# Designing a minibinder against a VapC ribonuclease

The target is a VapC ribonuclease from Candidatus Lokiarchaeota, and the sequence used may be just one domain of it.

Target sequence: MGIFLDSGFFLGFCHPKDKFHEQSLSIFRKMSSGQFGLIYTSNAIITETATLLLVRTNHNMEIIEEFYSLLYGLNKFVRILTWSSEIEEKSWNMFKSVNLNAKSKKEIMSFVDVSNIIFCKEFQIEFMGSFDHHFDGFLKRINS

Starting minibinder, 63 residues: MTEAEIILEDAKRYEKNLKKQLKEEGKENEEDLKLVARFVKIFARLFLRRYYRELLRRRRRRQ

Here is the predicted structure of the unmutated complex.
Amino acid sequence: MGIFLDSGFFLGFCHPKDKFHEQSLSIFRKMSSGQFGLIYTSNAIITETATLLLVRTNHNMEIIEEFYSLLYGLNKFVRILTWSSEIEEKSWNMFKSVNLNAKSKKEIMSFVDVSNIIFCKEFQIEFMGSFDHHFDGFLKRINS
Amino acid sequence: MTEAEIILEDAKRYEKNLKKQLKEEGKENEEDLKLVARFVKIFARLFLRRYYRELLRRRRRRQ
């Protein structure tokens, strides 16, 4: 049991003007029931999200520092799963297979998106907090 | 029950349920307990702050 939070969750949660801000707060409130168990992300999410937040907030370092604090230090509430060569190899294989017949940009799953699924499978995490419909075929997605 | 009281009760429920679950799974350890406690602090602070900001906003609109 567990819930994995992707980049979309953190973008919405940390950036008040993000179109998913209220939905991310709703996910966060639902987690307060304990029904999803422990809360996870990966170090790949950290690298992806930091750059996206910097760009989307026009270099608002207060938001960047808040994001960092949720994953490290005194405000850390999330287990961070660490990228390994095994995770990378499995992610690469899935990345090729799920994108083999993609016919448009919106059918493409990014390498990080695929790694989220691989982490969930390897660590037996049942839920994903995300606004990306691509995960619906793989995991129980919580989007509000 | 006020919204502030609901928020605090939700925080207490999370802590109780997660600690019970970790103990039953034999996985209760100091690091996981710290994650649970930090979630509770963040949750309560975030939603209480939003609640009080909304009360102040309502007061300004009535003036």
């Amino acid at each position: 049991m567990g819930i994995f939070l992707d980049s979309g969750f953190f973008l919405g949660f940390c950036h008040p003007k993000d179109k998913f801000h209220e939905q991310s707060l709703s996910i966060f409130r639902k987690m307060s029931s304990g029904q999803f168990g422990l809360i996870y992300t990966s170090n790949a999410i950290i690298t992806e999200t930091a750059t996206l937040l910097l760009v989307r907030t026009n270099h608002n370092m207060e938001i960047i520092e808040e994001f960092y604090s949720l994953l490290y230090g005194l405000n850390k509430f999330v287990r961070i799963l660490t990228w390994s060569s095994e995770i990378e190899e499995k992610s690469w294989n899935m990345f090729k297979s799920v994108n083999l017949n993609a016919k448009s940009k919106k059918e493409i799953m990014s390498f990080v998106d695929v790694s989220n699924i691989i982490f969930c499978k390897e660590f037996q995490i049942e839920f994903m907090g995300s606004f990306d419909h691509h995960f619906d075929g793989f995991l129980k997605r919580i989007n509000s | 029950m006020t919204e502030a009281e609901i928020i605090l009760e939700d925080a207490k429920r999370y802590e109780k349920n997660l600690k019970k679950q970790l103990k039953e799974e034999g996985k209760e350890n100091e690091e996981d307990l710290k994650l649970v406690a930090r979630f509770v602090k963040i949750f309560a602070r975030l939603f209480l702050r939003r609640y009080y900001r909304e009360l102040l906003r309502r007061r300004r609109r009535r003036q």

The site on the target includes a helical face around Phe28, Arg29 and Ser32, the segment from Gly34 to Ile39, and a loop leading from Gly73 to the strand residue Arg79. Two binder helices lie against it.

All structures and binding effects here are computed, and none is measured. Each step mutates the binder and compares the result with the working design, the best one so far.

## The polar edges and the central face

Problem 1. What do D10I in the first helix and D32Y and R50K in the second do together?

Solution. Predicted binding is much weaker, and the variant cannot be placed reliably. The binder's Asp10, Asp32 and Arg50 originally form salt bridges with the target's Arg29, Arg79 and Glu22, respectively. Removing both acids and shortening the base may cost too much charge pairing, though no mutation is isolated.

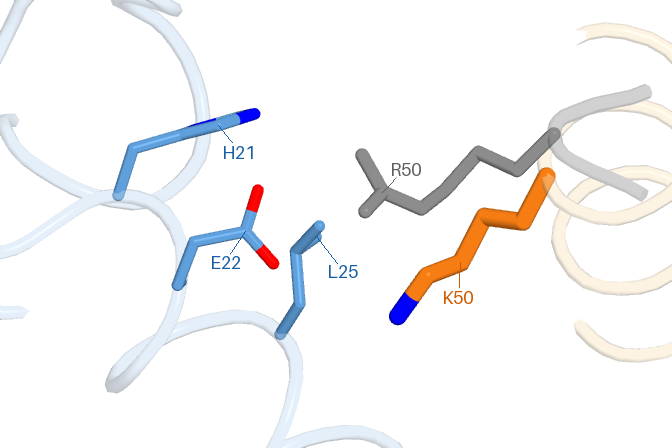
R50K, overlaid on the earlier pose near target His21, Glu22 and Leu25, with the old side chain gray, the new one orange and target residues blue. These views use one predicted model apiece and draw its polar contacts as dashes; only those that persist from model to model count as bonds in the text.

Problem 2. How does F39M, in the second helix, fare?

Solution. Computed binding goes down sharply, leaving no dependable model of the complex. The binder's Phe39 sits among the target's Phe28, Met31, Ser32, Ile39 and Phe77. Methionine is also hydrophobic, but a flexible chain probably fills this space less well than a flat ring.

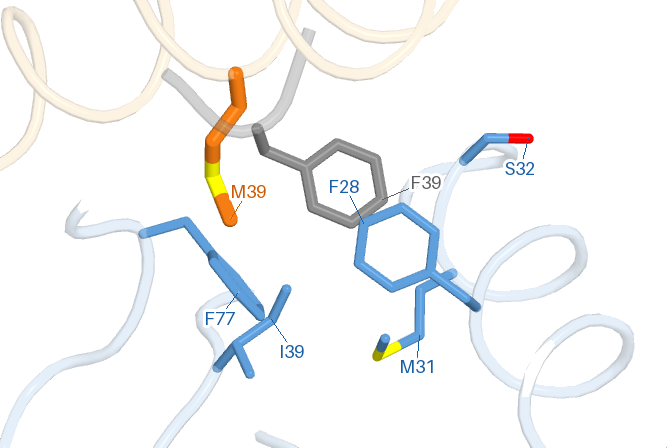
F39M, overlaid on the earlier pose among target Phe28, Met31, Ser32, Ile39 and Phe77.

Problem 3. What follows from combining D10L, L35M and R50E?

Solution. The variant underperforms badly in silico, and its position is uncertain. Leucine cannot keep binder Asp10's salt bridge to target Arg29, and glutamate at binder position 50 would face the like-charged target Glu22. Methionine may also fit target residues Lys76 to Arg79 less well than leucine. Any of these could contribute.

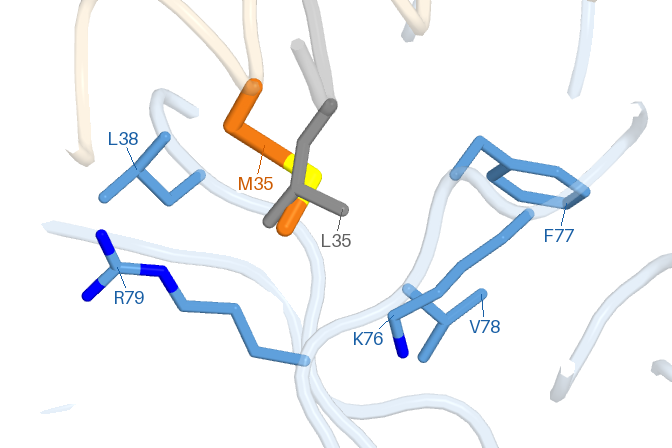
L35M beside target Leu38 and Lys76 to Arg79.

Problem 4. What is the effect of R38Q in the second helix?

Solution. It is predicted to be strongly deleterious, with no reliable binding mode. The binder's Arg38 lies along the target's Asn75 and Lys76 without a salt bridge, so its reach, or its positive charge near the loop backbone, may be what glutamine lacks.

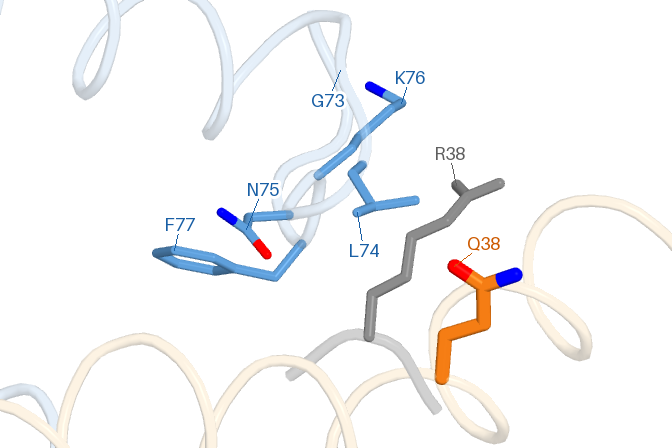
R38Q beside the target loop from Gly73 to Phe77.

## Around target Arg79 and Phe28

Problem 5. What happens with D32N alone?

Solution. Predicted binding is much stronger, and this becomes the working design. Binder Asn32 keeps the contact with target Leu38 and replaces the salt bridge to target Arg79 with a hydrogen bond. Binder Phe47 also gains contact with target Phe28. A neutral amide may be easier than a charge to shield from water beside a leucine.

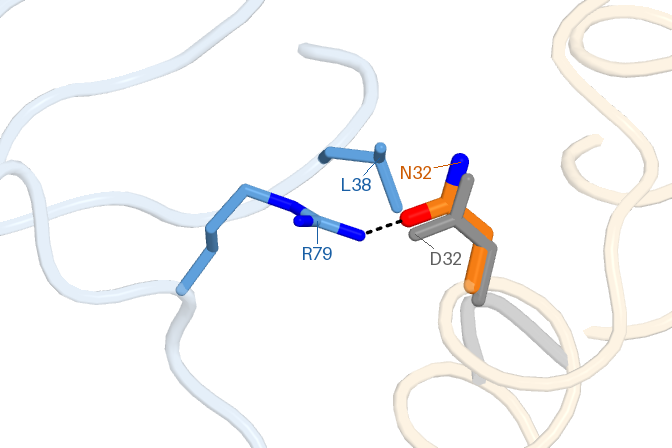
D32N with target Leu38 and Arg79.

Problem 6. How does I42V, further along the second helix, compare?

Solution. Computed binding goes up, so Val42 is kept. Although one carbon smaller, valine touches the same target residues: Phe28, Asn75 and Phe77. Binder Gln21 gains a hydrogen bond to the backbone of target Gly34, which suggests that the smaller side chain lets the binder settle differently.

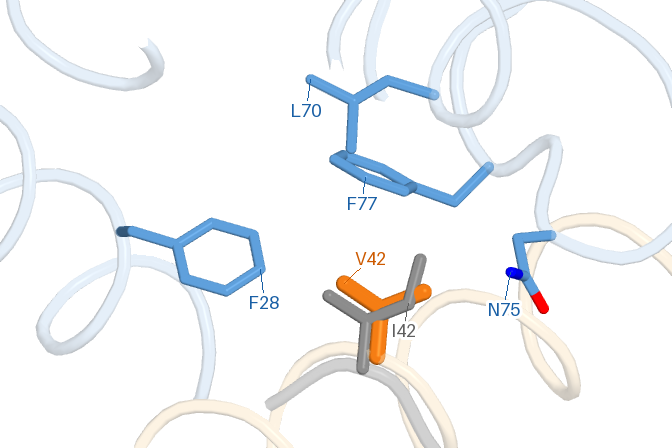
I42V among target Phe28, Leu70, Asn75 and Phe77.

Problem 7. What does F43Y do at the next position?

Solution. The predicted effect is negative. Binder Tyr43 meets the target's Phe28, Arg29 and Ser32 as phenylalanine does, but the salt bridges from binder Glu3 and Asp10 to Arg29 disappear. The added hydroxyl may disturb that arginine.

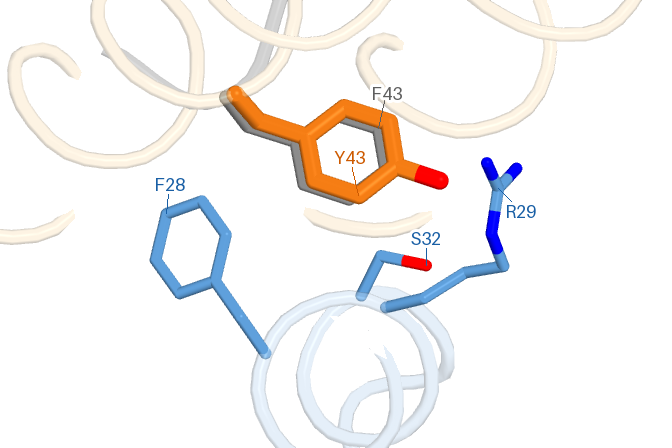
F43Y against target Phe28, Arg29 and Ser32.

Problem 8. And the same exchange one helical turn earlier, F39Y?

Solution. The mutant underperforms by a wide margin in silico and has no trustworthy placement. Binder Phe39 is surrounded by largely nonpolar target residues, including Phe28, Met31 and Phe77. In this background, an extra hydroxyl may lack room or a well-aligned partner.

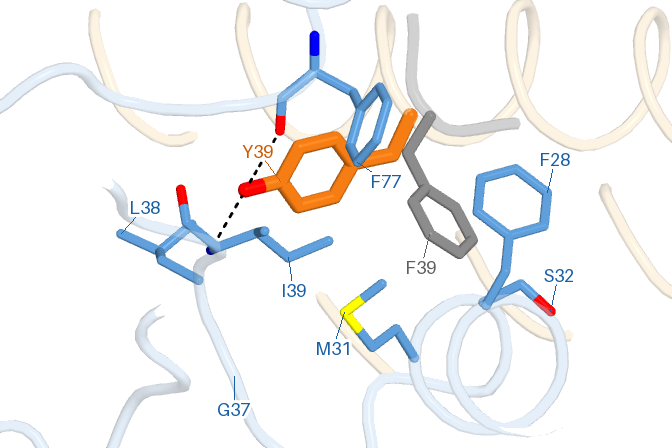
F39Y among target Phe28, Met31, Ser32, Ile39 and Phe77.

## The rim and the aromatic core

Problem 9. What comes of N17H and E25W in the first helix, together with L35M?

Solution. Predicted binding is far weaker, and the complex is not modelled convincingly. Binder Asn17 normally hydrogen-bonds to the backbone of target Ser33, Glu25 only grazes target Met1, and Leu35 rests on target Lys76, Phe77 and Arg79. The two bulky rings may fit poorly. L35M recurs from step 3, again without being isolated.

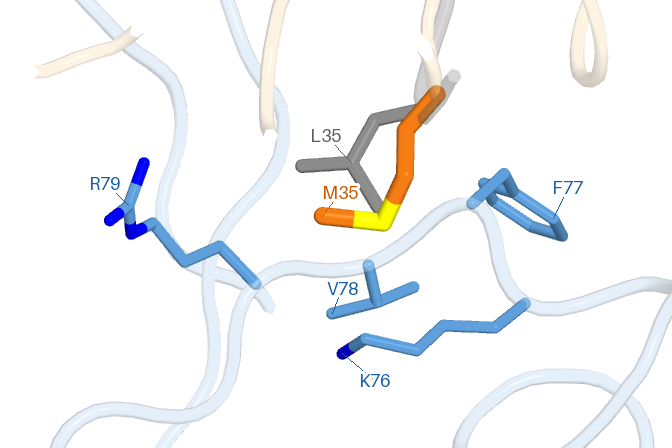
L35M, overlaid on the earlier pose beside target Lys76 to Arg79.

Problem 10. How do E31D, K41R and F47W in the second helix perform?

Solution. Together they are predicted to be highly deleterious, and no clear bound arrangement emerges. In the working design, binder Glu31 brushes target Arg79, Lys41 hydrogen-bonds to target Asn75, and Phe47 covers target Leu25, Phe28 and Arg29. Tryptophan might crowd that face or arginine misfit the loop, but this step cannot separate them.

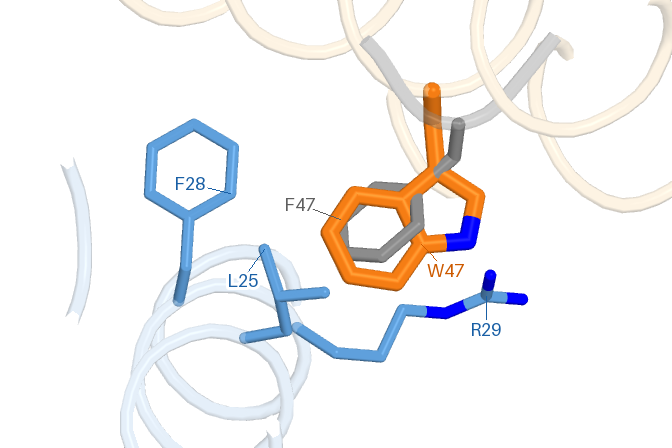
F47W against target Leu25, Phe28 and Arg29.

Problem 11. What results from E25A, F39Y and V40A together?

Solution. The variant outperforms the working design in silico, and all three mutations carry forward. Binder Tyr39 keeps the ring's contacts and adds hydrogen bonds to the backbone of target Phe28 and Ser32. Neither new alanine touches the target steadily. Binder Tyr14 loses its backbone hydrogen bond to target Ser32, and binder Gln21 leaves target Met1.

Since F39Y alone is deleterious in the step 8 prediction, one or both alanines evidently change its effect. Perhaps the smaller neighbour at position 40 lets the ring align its hydroxyl.

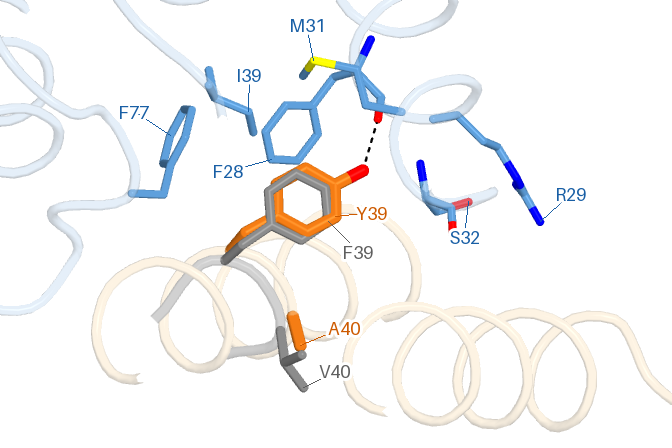
F39Y and V40A near target Phe28, Met31, Ser32, Ile39 and Phe77.

## The second helix and its neighbours

Problem 12. What is the outcome of F43Y, R45Q and L46V?

Solution. Computed binding goes down. Binder Leu46 lies against target Phe13 and Phe28, whereas the shorter valine only skims Phe13 and Leu25. Binder Tyr43 keeps its neighbours and Gln45 stays marginal at target Asn75, but both salt bridges to target Arg29 vanish. New links from binder Lys41, Val42 and Arg49 to target Asn75, Leu70 and Glu66, respectively, apparently do not compensate.

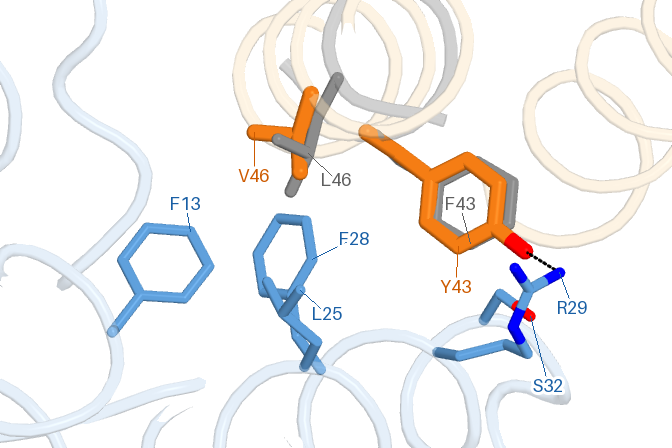
F43Y and L46V near target Phe13, Leu25, Phe28, Arg29 and Ser32.

Problem 13. What about L35I, V36Y and K41H?

Solution. The predicted effect is strongly negative, with the binder's location unresolved. Binder Leu35 lines target residues Lys76 to Arg79, while Val36 lightly touches target Leu38 and Lys41 lightly touches target Leu74 and Asn75. Isoleucine's different branching or the new rings could spoil the fit.

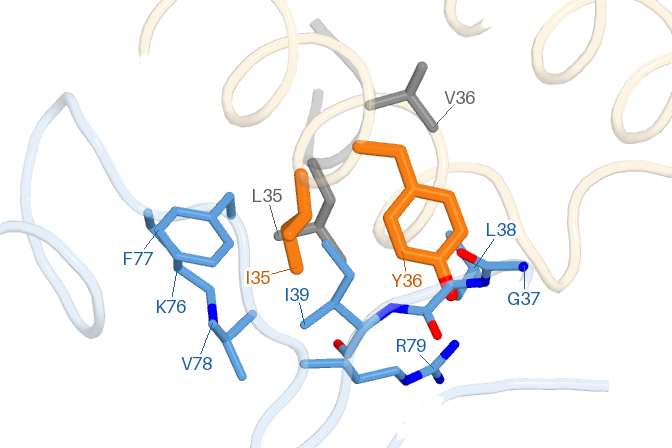
L35I and V36Y, overlaid on the earlier pose near target Leu38 and Lys76 to Arg79.

Problem 14. How does F43M fare alone?

Solution. Predicted binding is much weaker, and no convincing complex forms in the model. Binder Phe43 presents a broad face to target Phe28, Arg29 and Ser32, which a slender methionine presumably cannot reproduce.

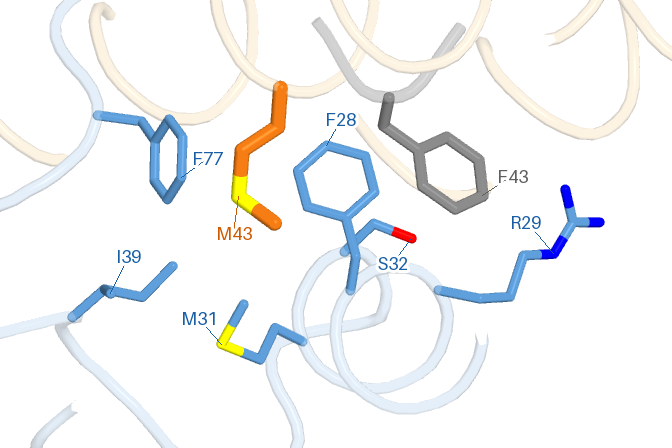
F43M near target Phe28, Arg29 and Ser32.

Problem 15. What does F43Y alone do in the current background?

Solution. It is predicted to be roughly neutral and is not kept. Binder Tyr43 retains the ring contacts and now hydrogen-bonds to target Arg29, while binder Lys41 gains a hydrogen bond to target Asn75. These gains may offset the loss of binder Asp10's salt bridge to Arg29, a balance not reached in step 7.

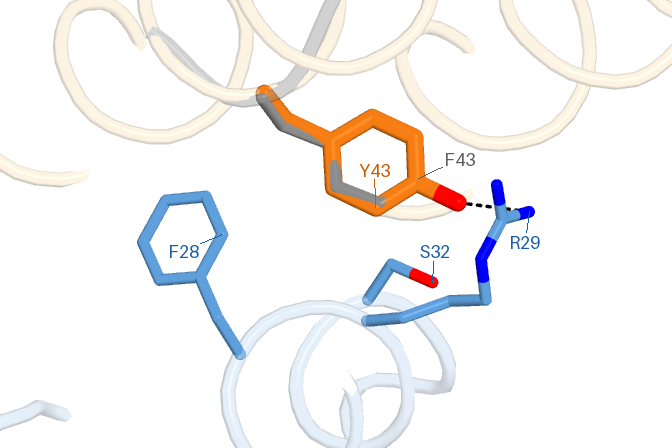
F43Y with target Phe28, Arg29 and Ser32.

## The target's loops

Problem 16. What is the effect of L18M in the first helix?

Solution. Computed binding is about unchanged, so Leu18 stays. Methionine keeps the contacts with target Gly34 and Gly37 and also reaches target Leu38. Binder Gln21 regains target Met1, but binder Asp10 loses its salt bridge to target Arg29, so the changes may cancel.

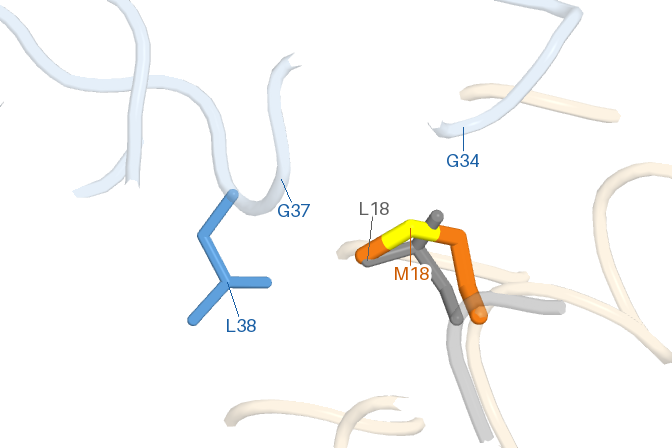
L18M beside target Gly34, Gly37 and Leu38.

Problem 17. What does K41R do by itself?

Solution. It underperforms severely in silico, and the binder cannot be positioned with confidence. Binder Lys41 makes only glancing contact with target Leu74 and Asn75, and arginine preserves its charge, so the contacts do not explain the result. This mutation may also contribute to the outcome of step 10.

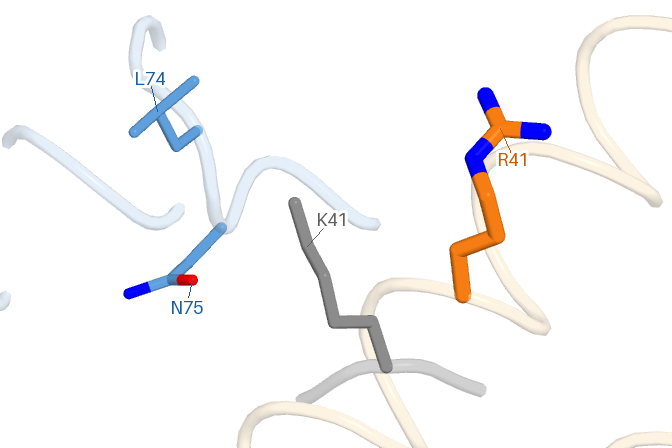
K41R beside target Leu74 and Asn75.

## The complete interface

The best design overall comes from step 11 and carries E25A, D32N, F39Y, V40A and I42V. Its predicted binding is much stronger than the starting design's, and its interface is modelled with confidence.

Final sequence: MTEAEIILEDAKRYEKNLKKQLKEAGKENEENLKLVARYAKVFARLFLRRYYRELLRRRRRRQ

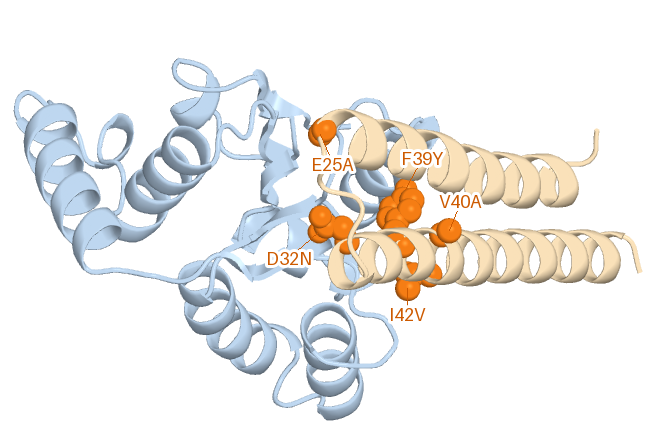
The whole final complex, with the target pale blue, the binder pale orange and side chains that differ from the start as orange spheres.

## What this target wants

The predictions favor a hydrophobic core around target Phe28, built from binder positions 39, 42, 43, 46 and 47. Positions 39 and 43 need aromatic rings rather than methionine. Tyrosine suits 39 when accompanied by Ala25 and Ala40, but offers no advantage at 43. Valine is preferred to isoleucine at 42. Leu35, Leu46 and Phe47 are worth keeping, although their replacements appear only in combinations.

Along the target's loop and strand, the predictions favor binder Asn32, Arg38 and Lys41, and argue against glutamine at 38 or arginine at 41. In the binder's first helix, Tyr14, Asn17, Leu18, Gln21 and Leu22 cover target residues between Met31 and Leu38, with methionine tolerated at 18.

At the charged edge, the best model pairs binder Glu3 and Asp10 with target Arg29, and binder Arg50 with target Glu22. The predictions favor preserving these pairs and avoiding an acid opposite Glu22, though none of these positions is tested alone.